# Binder mutations against a DNA polymerase beta domain protein region from *Thermaerobacter*

The most distinctive residue of the target site was a tryptophan, set in a loop beside a glycine. Around it, helices supplied phenylalanine, histidine, methionine, proline and two glutamates, and neighboring strands added two phenylalanines, a leucine, a tyrosine and another glutamate. The site was therefore largely hydrophobic and aromatic, with negative charge at several points.

The target was a DNA polymerase beta domain protein region from *Thermaerobacter*, possibly one domain of a longer protein. The binder was a helical miniprotein of 66 residues. All structures and binding outcomes here were computed by a structure prediction model; none was measured in an assay.

Target sequence: MQVRVWKIDRGAVLEQVKRWADDLLRRVAEVEAVVLFGSMARGDATAHSDVDLLIVLRQSDLPFHERGRSIPHPPVPVPVELFPYTVAEVETMLREGWGMAVPAARDGLVLAERDGAWKALISG

Starting binder sequence: SMRKYFEEQLEKLKEAFEKAKNKPEIRKIIERLEFFRKEFEGSDLEDLIDIIEELIKEYKEEAKKR

Here is the predicted structure of the unmutated complex.
């Protein structure tokens, strides 16, 4: 039954990450959006692809590498990478056309957002 | 994967520097390098900071010449 296991694992992973993202928004007021990007979002993922998540924060006084210490990873059996950037940093990336906000806006899947926050950022 | 992403961003900045035509373009590249240097501080990617600082120094000197 290998085919059924592989299909369920990928679909189950995405559903678990979506539920996790909804919960994160409910628990952490500073989180404005969670956006899945990269190969998993584009649908060209392999069995070894990571879950890459842009976590948009209203603001942060912390260095980048410290921002994620309070954000538990989704409980999924694949590697997860969190990219916690502030609204201001995302705006700069989009306005200037660099950074991971660009592929996130182009090909990303919004898993959760507060009051259309991501839609507003990519429409600006 | 985060390391690979940032290494790719550094390569893109090096390419942008090779194409830069004036001081404002070089200074924008330096600002992006400073952004990454600040983001890597205290992380597993600290070895990239040495590379970034060397690039910043080189690009600041080039901006002074132009």
């Amino acid at each position: 039954m290998q085919v059924r296991v592989w299909k369920i694992d990928r679909g189950a992973v995405l559903e678990q990450v979506k539920r996790w993202a909804d919960d994160l928004l409910r628990r952490v007021a500073e989180v404005e959006a969670v956006v899945l990007f990269g190969s998993m979002a584009r649908g060209d993922a392999t069995a070894h692809s990571d879950v890459d998540l842009l976590i948009v924060l209203r603001q942060s006084d912390l260095p980048f590498h410290e921002r994620g210490r309070s954000i538990p990873h989704p409980p999924v059996p694949v590697p997860v990478e969190l990219f916690p950037y502030t609204v201001a940093e995302v705006e700069t990336m989009l306005r200037e056309g660099w950074g991971m906000a660009v592929p996130a806006a182009r090909d990303g899947l919004v898993l959760a957002e507060r009051d259309g926050a991501w839609k507003a950022l990519i429409s600006g | 994967s985060m390391r690979k992403y940032f290494e790719e961003q550094l390569e893109k900045l090096k390419e942008a520097f090779e194409k830069a035509k004036n001081k404002p373009e070089i200074r924008k590249i330096i600002e992006r390098l400073e952004f990454f240097r600040k983001e890597f501080e205290g992380s597993d990617l600290e070895d990239l900071i040495d590379i970034i600082e060397e690039l910043i120094k080189e690009y600041k000197e080039e901006a002074k010449k132009r």

In target numbering, the tryptophan is Trp98 and its glycine neighbor Gly99. Each mutant was compared with the baseline, meaning the best design up to that point. The starting binder was the first baseline, and the model could not place it on the target with confidence.

## 1. Ser1Lys/Tyr5Val/Arg32Trp

With Ser1Lys/Tyr5Val/Arg32Trp, predicted binding weakened, and the starting binder remained the baseline. Ser1 lay in the loop before helix 1, Tyr5 in helix 1 and Arg32 in helix 2. Neither the baseline nor the mutant had a reliable placement, so no contacts could be compared. The result could not be explained from the structures or assigned to any one of the three mutations.

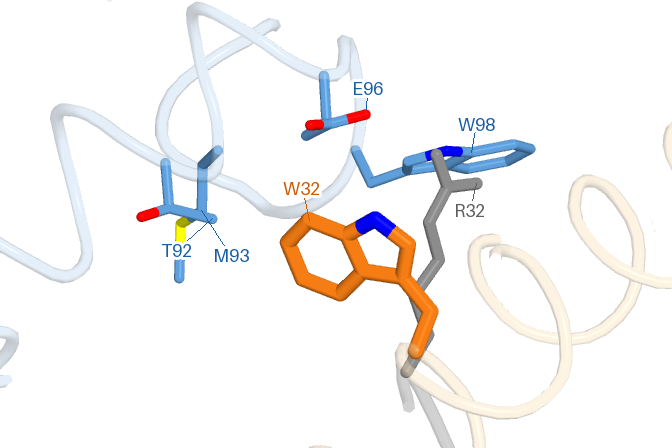
Close-up of the binder mutation Arg32Trp, with the old side chain in gray, the new one in orange and target residues Thr92, Met93, Glu96 and Trp98 in blue. Dashes in these pictures mark polar contacts in a single prediction; the text goes by what most predictions agree on, which may be fewer bonds.

## 2. Phe35Met

What Phe35Met produced, where the target was concerned, was essentially unaltered predicted binding, and the baseline stayed as it was. Position 35 was in helix 2. The mutation exchanged an aromatic ring for a flexible, still hydrophobic side chain. Neither version was placed reliably, so the contacts could not show whether the ring mattered here.

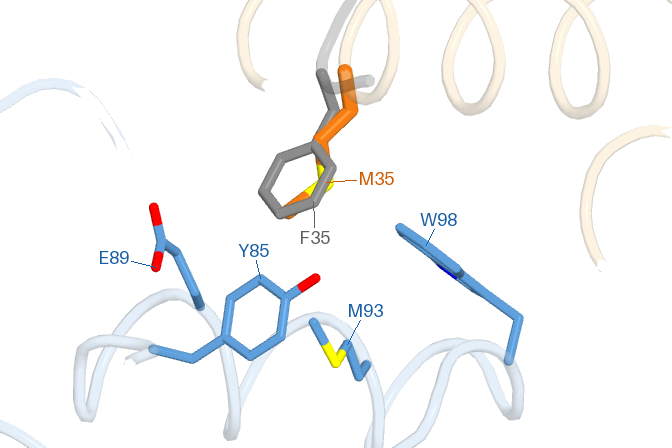
Close-up of the binder mutation Phe35Met, with target residues Tyr85, Glu89, Met93 and Trp98.

## 3. Phe36Leu

Predicted binding by the Phe36Leu variant resembled that of the baseline, which was kept. This mutation, next along helix 2, also removed an aromatic ring while preserving hydrophobic character. Phe36 had no dependable contacts to lose, and Leu36 formed no lasting contact with the target. The structures offered no further explanation.

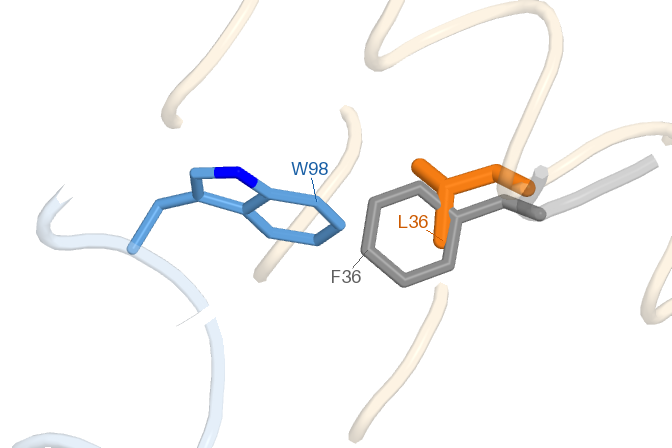
Close-up of the binder mutation Phe36Leu, with target residue Trp98.

## 4. Ser43Phe

Ser43Phe was flagged as probably tighter than the baseline, and the mutant became the new baseline. Ser43, in helix 2, had no reliably modelled contacts. Phe43 lay against the target's Phe64 and His65. A large aromatic side chain probably suited these two ring-bearing residues better than a small polar serine, although the uncertain starting placement limited the comparison.

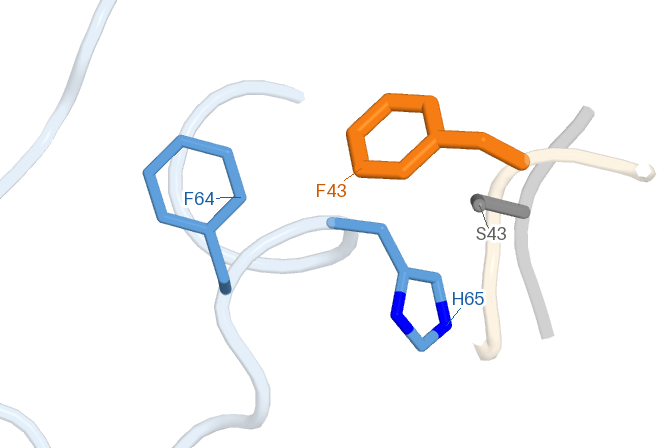
Close-up of the binder mutation Ser43Phe, with target residues Phe64 and His65.

## 5. Phe43Asn

On the matter of Phe43Asn, predicted binding suffered, so Phe43 was retained. The baseline phenylalanine was packed against the target's Phe64 and His65, whereas Asn43 only grazed them. Asparagine is smaller and polar, which likely left it poorly matched to this aromatic patch. Serine had also ranked below phenylalanine at this position.

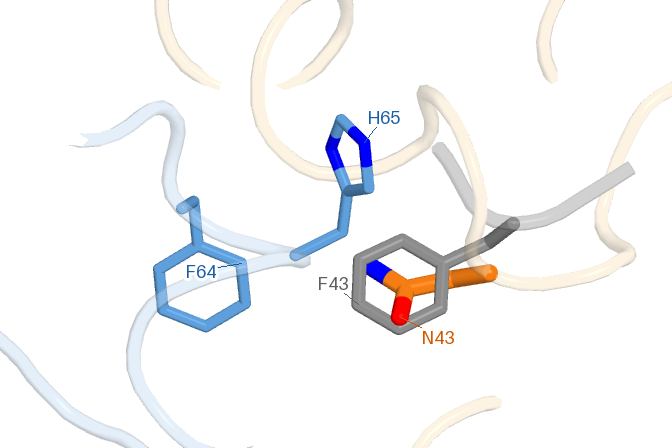
Close-up of the binder mutation Phe43Asn, with target residues Phe64 and His65.

## 6. Tyr5Phe

With Tyr5Phe, predicted binding improved by a large margin, and the mutant became the baseline. Tyr5, in helix 1, had rested against the target's Phe83 and Met100. Phe5 kept both contacts and added Phe37 and Asp52. The mutation removed only a hydroxyl group, so the gain may reflect a better fit of a fully nonpolar ring beside Phe83 and Met100.

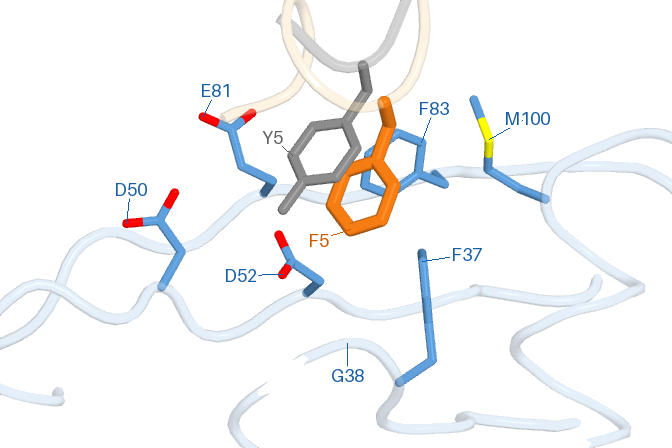
Close-up of the binder mutation Tyr5Phe, with target residues Phe37, Gly38, Asp50, Asp52, Glu81, Phe83 and Met100.

## 7. Phe5Leu/Phe35Thr/Glu41Gln

What Phe5Leu/Phe35Thr/Glu41Gln produced, where the target was concerned, was far weaker predicted binding, and the baseline stood. Leu5 touched the same four target residues as Phe5. In helix 2, Phe35 had contacted Tyr85, Glu89, Met93 and Trp98, but Thr35 kept only Trp98. Gln41 preserved the backbone hydrogen bond that Glu41 had made to His65.

Elsewhere, the binder's Lys12 came near the like-charged Arg106 of the target, while Arg32 gained a hydrogen bond to the backbone of Glu96. The small, polar threonine may have covered too little of the hydrophobic site, but the three mutations were not separated.

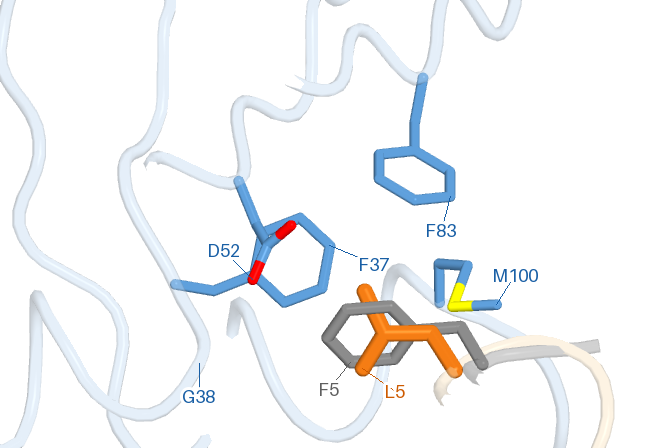
Close-up of the binder mutation Phe5Leu, with target residues Phe37, Gly38, Asp52, Phe83 and Met100.

## 8. Gly42Arg

Predicted binding by the Gly42Arg variant trailed that of the baseline by a wide margin, and Gly42 was kept. This glycine, in helix 2, had only brushed the target's His65. Arg42 packed against Phe64 but also came close to Arg67, another positive charge.

The binder shifted on the target: Phe5 lost Phe37, Asp52 and Phe83 and gained Pro103, while Phe43 gained Phe83. Repulsion between Arg42 and Arg67 was a plausible contributor to the poorer result.

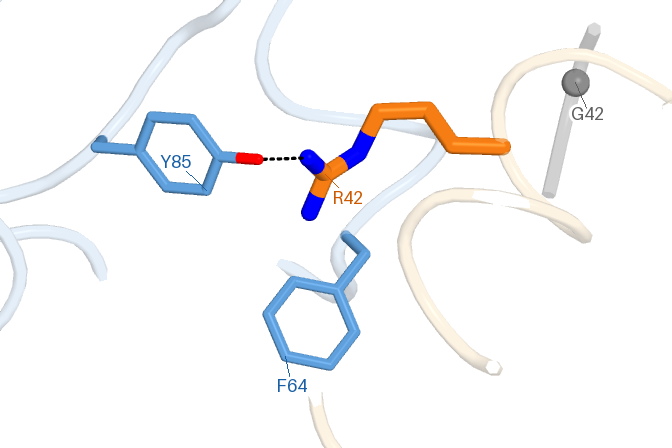
Close-up of the binder mutation Gly42Arg, with the old binder laid onto the new pose and target residues Phe64 and Tyr85 shown.

## 9. Glu39Tyr

Glu39Tyr was flagged as probably far looser than the baseline, which was left unchanged. Glu39, in helix 2, had packed against the target's Phe64 and Tyr85 and formed a hydrogen bond with Tyr85. With Tyr39, the model no longer settled on a reliable placement. The loss of the compact, charged glutamate was the likely problem, but no new contacts were available to test that reading.

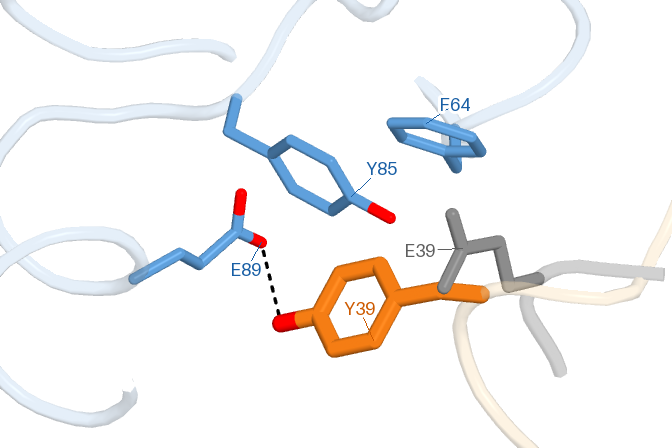
Close-up of the binder mutation Glu39Tyr, with target residues Phe64, Tyr85 and Glu89.

## 10. Ser1Leu

On the matter of Ser1Leu, predicted binding suffered badly, and Ser1 was retained. The backbone of Ser1, in the loop ahead of helix 1, had formed a hydrogen bond with the target's Asp50. Leu1 instead lay against Asp50 and Glu81, and the binder's Gln9 lost its contact with Met100. A nonpolar leucine was probably a poor partner for two acidic residues.

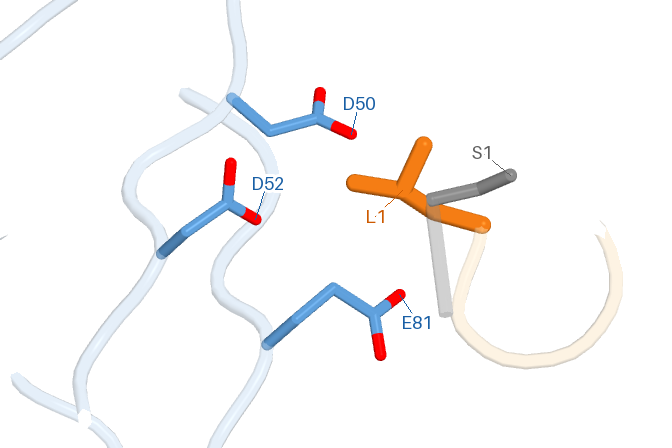
Close-up of the binder mutation Ser1Leu, with target residues Asp50, Asp52 and Glu81.

## 11. Lys38Ser

With Lys38Ser, predicted binding improved, and the mutant became the baseline. Lys38, in helix 2, had made no lasting contact with the target; Ser38 lightly touched Phe64 and His65.

The larger change was a shift of the whole binder. Met2 reached Met100, and Phe5 gained Gly99 and Pro103 while giving up Phe37 and Asp52. The Ser1 backbone bond to Asp50 was also lost. A shorter, uncharged side chain may have made the new placement easier to adopt, though the contacts did not establish this.

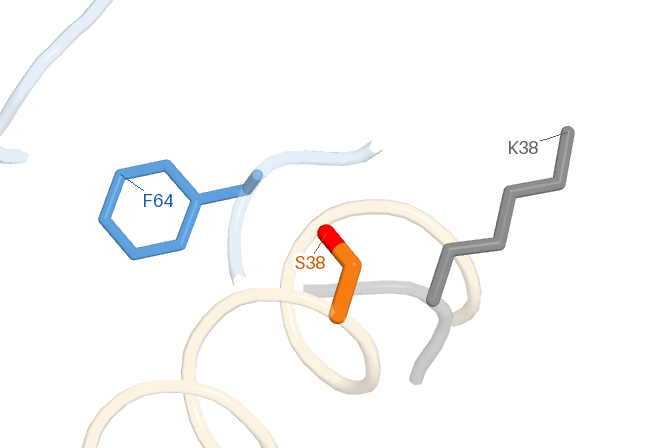
Close-up of the binder mutation Lys38Ser, with target residue Phe64.

## 12. Phe6Leu

What Phe6Leu produced, where the target was concerned, was much weaker predicted binding, and Phe6 stayed in the baseline. Phe6, in helix 1, had packed against the target's Met100. Leu6 held no lasting target contact, probably because it was smaller and lacked the aromatic ring.

Nearby contacts changed too. Met2 lost Met100, Phe5 lost Gly99 and Glu41 lost its hydrogen bond to His65. A Met2 backbone hydrogen bond to Glu81 and a Gln9 contact with Gly99 did not compensate.

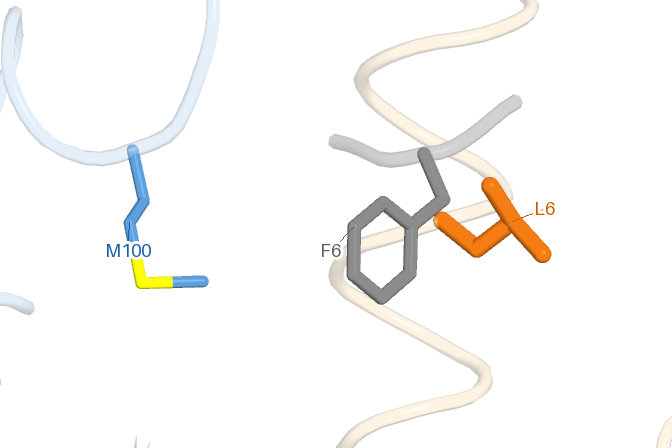
Close-up of the binder mutation Phe6Leu, with target residue Met100.

## 13. Phe35Met on the Lys38Ser baseline

Predicted binding by the Phe35Met variant trailed far behind that of the baseline, which was kept. The same mutation had made little difference to the starting binder, but Phe35 now had a defined role against the target's Tyr85, Glu89, Met93 and Trp98. With Met35, no dependable placement remained. Methionine is hydrophobic, so the missing aromatic ring was the more likely cause.

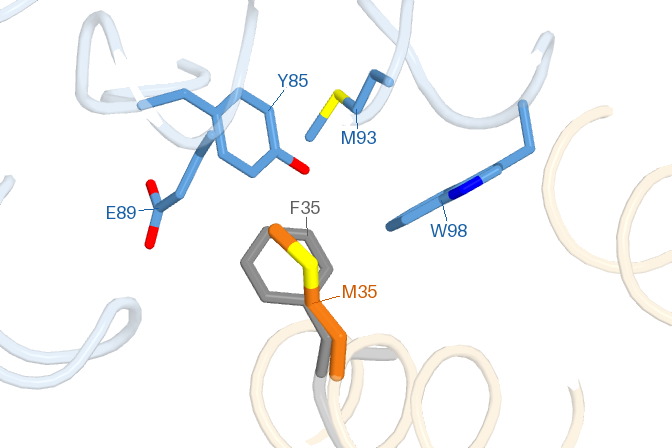
Close-up of the binder mutation Phe35Met on the Lys38Ser baseline, with target residues Tyr85, Glu89, Met93 and Trp98.

## 14. Glu31Phe/Glu41Leu/Glu46Asp

Glu31Phe/Glu41Leu/Glu46Asp was flagged as probably tighter than the baseline, and the triple mutant replaced it. In helix 2, Glu31 had made no lasting contact, while Phe31 skimmed Trp98. Glu41 had both packed against and hydrogen-bonded to the target's His65; Leu41 kept only the packing. Position 46, in helix 3, had no lasting target contact with either residue.

Phe36 gained Gly99, whereas Met2 lost Met100 and Lys28 lost a salt bridge with Glu96. Hydrophobic side chains at positions 31 and 41 may have suited the nearby rings, but the improvement could not be credited to any single mutation.

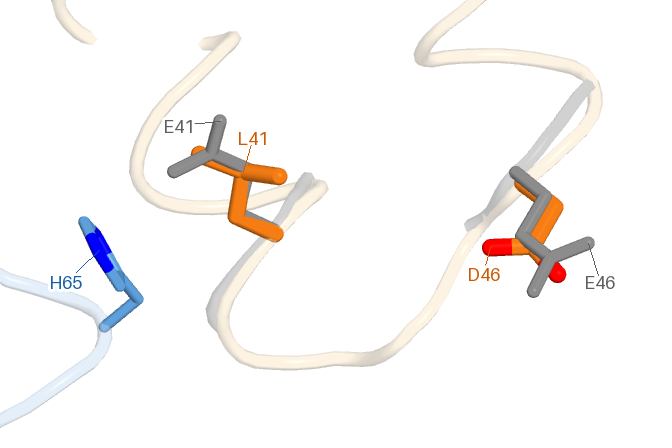
Close-up of the binder mutations Glu41Leu and Glu46Asp, with target residue His65.

## 15. Glu39Ile

On the matter of Glu39Ile, predicted binding suffered severely, and Glu39 was retained. Ile39 still packed against the target's Phe64 and Tyr85, but the hydrogen bond to Tyr85 was gone. Isoleucine cannot form such a bond through its side chain, so packing alone was apparently insufficient. Met2 gained Phe37 and Asp52, while Phe36 lost Gly99.

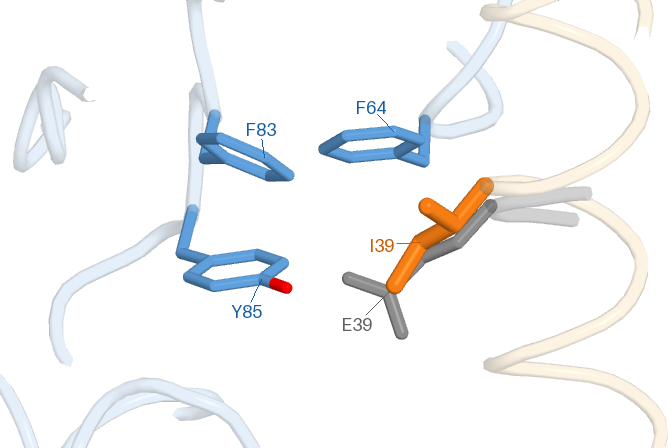
Close-up of the binder mutation Glu39Ile, with target residues Phe64, Phe83 and Tyr85.

## 16. Phe35Met on the triple-mutant baseline

With Phe35Met, predicted binding weakened greatly, and the baseline was unchanged. Phe35 again contacted the target's Tyr85, Glu89, Met93 and Trp98, and Met35 again left the binder without a reliable placement. The changes at positions 31, 41 and 46 had not made methionine acceptable. The result remained consistent with a need for an aromatic ring.

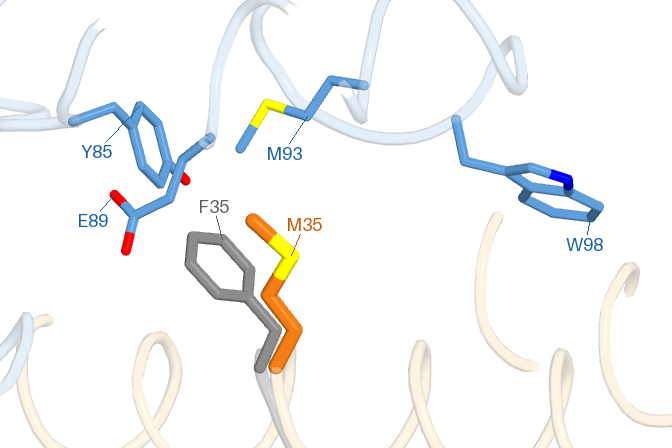
Close-up of the binder mutation Phe35Met on the triple-mutant baseline, with target residues Tyr85, Glu89, Met93 and Trp98.

## 17. Gly42Glu

What Gly42Glu produced, where the target was concerned, was nearly unaltered predicted binding, so the baseline was kept. Gly42 had only brushed His65, while Glu42 packed against Phe64 and His65, and Met2 regained Met100. These extra contacts brought no clear predicted benefit. Unlike arginine at this position, glutamate carried no positive charge to repel Arg67, which may explain why it was tolerated.

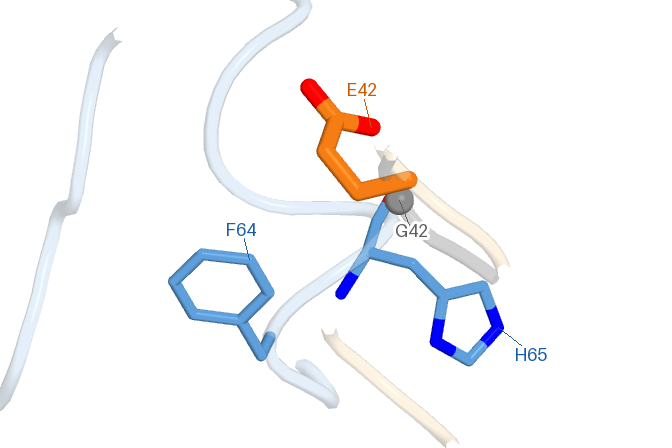
Close-up of the binder mutation Gly42Glu, with target residues Phe64 and His65.

## 18. Arg32Phe

Predicted binding by the Arg32Phe variant trailed that of the baseline by a wide margin, and Arg32 was retained. In helix 2, Arg32 had formed a salt bridge with the target's Glu96 and packed against Trp98. Phe32 touched Thr92, Glu96 and Trp98, but could not pair with the glutamate's charge, a likely reason for the loss.

Lys28 formed a salt bridge with Glu96, and Lys12 and Leu13 reached Trp98. Meanwhile, Phe35 and Phe36 lost their contacts with that tryptophan. The replacements evidently did not restore the predicted binding.

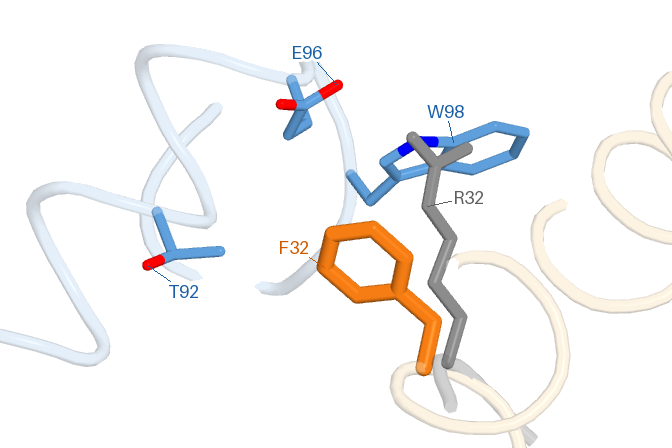
Close-up of the binder mutation Arg32Phe, with target residues Thr92, Glu96 and Trp98.

## The final design

The best design overall was the Glu31Phe/Glu41Leu/Glu46Asp mutant, which also carried Ser43Phe, Tyr5Phe and Lys38Ser. It was predicted to bind far better than the starting binder, with a confidently modelled interface.

Final binder sequence: SMRKFFEEQLEKLKEAFEKAKNKPEIRKIIFRLEFFRSEFLGFDLDDLIDIIEELIKEYKEEAKKR

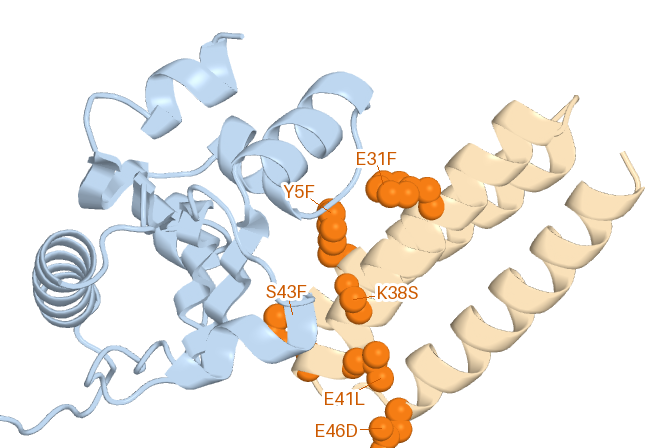
The whole final complex, with the target in pale blue, the binder in pale orange and the side chains that differ from the start as orange spheres.

## What this target wants from a binder

The predictions favored an aromatic and hydrophobic binding face with a few well-placed charges. Phe35 was central, spanning Tyr85, Glu89, Met93 and Trp98. Methionine failed there twice once the binder was placed reliably, and threonine fared badly within a combination. Phe6 was favored over leucine against Met100. Phe5 was favored over tyrosine beside Gly99, Met100 and Pro103; leucine and valine appeared only in losing combinations.

Phe43 suited the patch formed by Phe64, Glu81 and Phe83, where serine and asparagine ranked lower. Phe36 met Trp98 and Gly99, but its replacement by leucine was tried only before a reliable placement existed, so its importance remained open.

Charge mattered at two positions. Arg32 paired with Glu96 while covering Trp98, and phenylalanine could not replace it. Glu39 combined packing on Phe64 and Tyr85 with a hydrogen bond to Tyr85, and neither tyrosine nor isoleucine was an adequate substitute.

At the edges, the predictions favored serine over lysine at position 38 and disfavored leucine at position 1, near acidic residues. Position 42 tolerated glycine or glutamate, but arginine near Arg67 was best avoided. Leu41 packed on His65, yet its value, like that of Phe31 and Asp46, was untested apart from the other two. Gln9, which hydrogen-bonded to the backbone of Gly99, and Met2, which touched Phe83, were never mutated, so their contributions were unknown.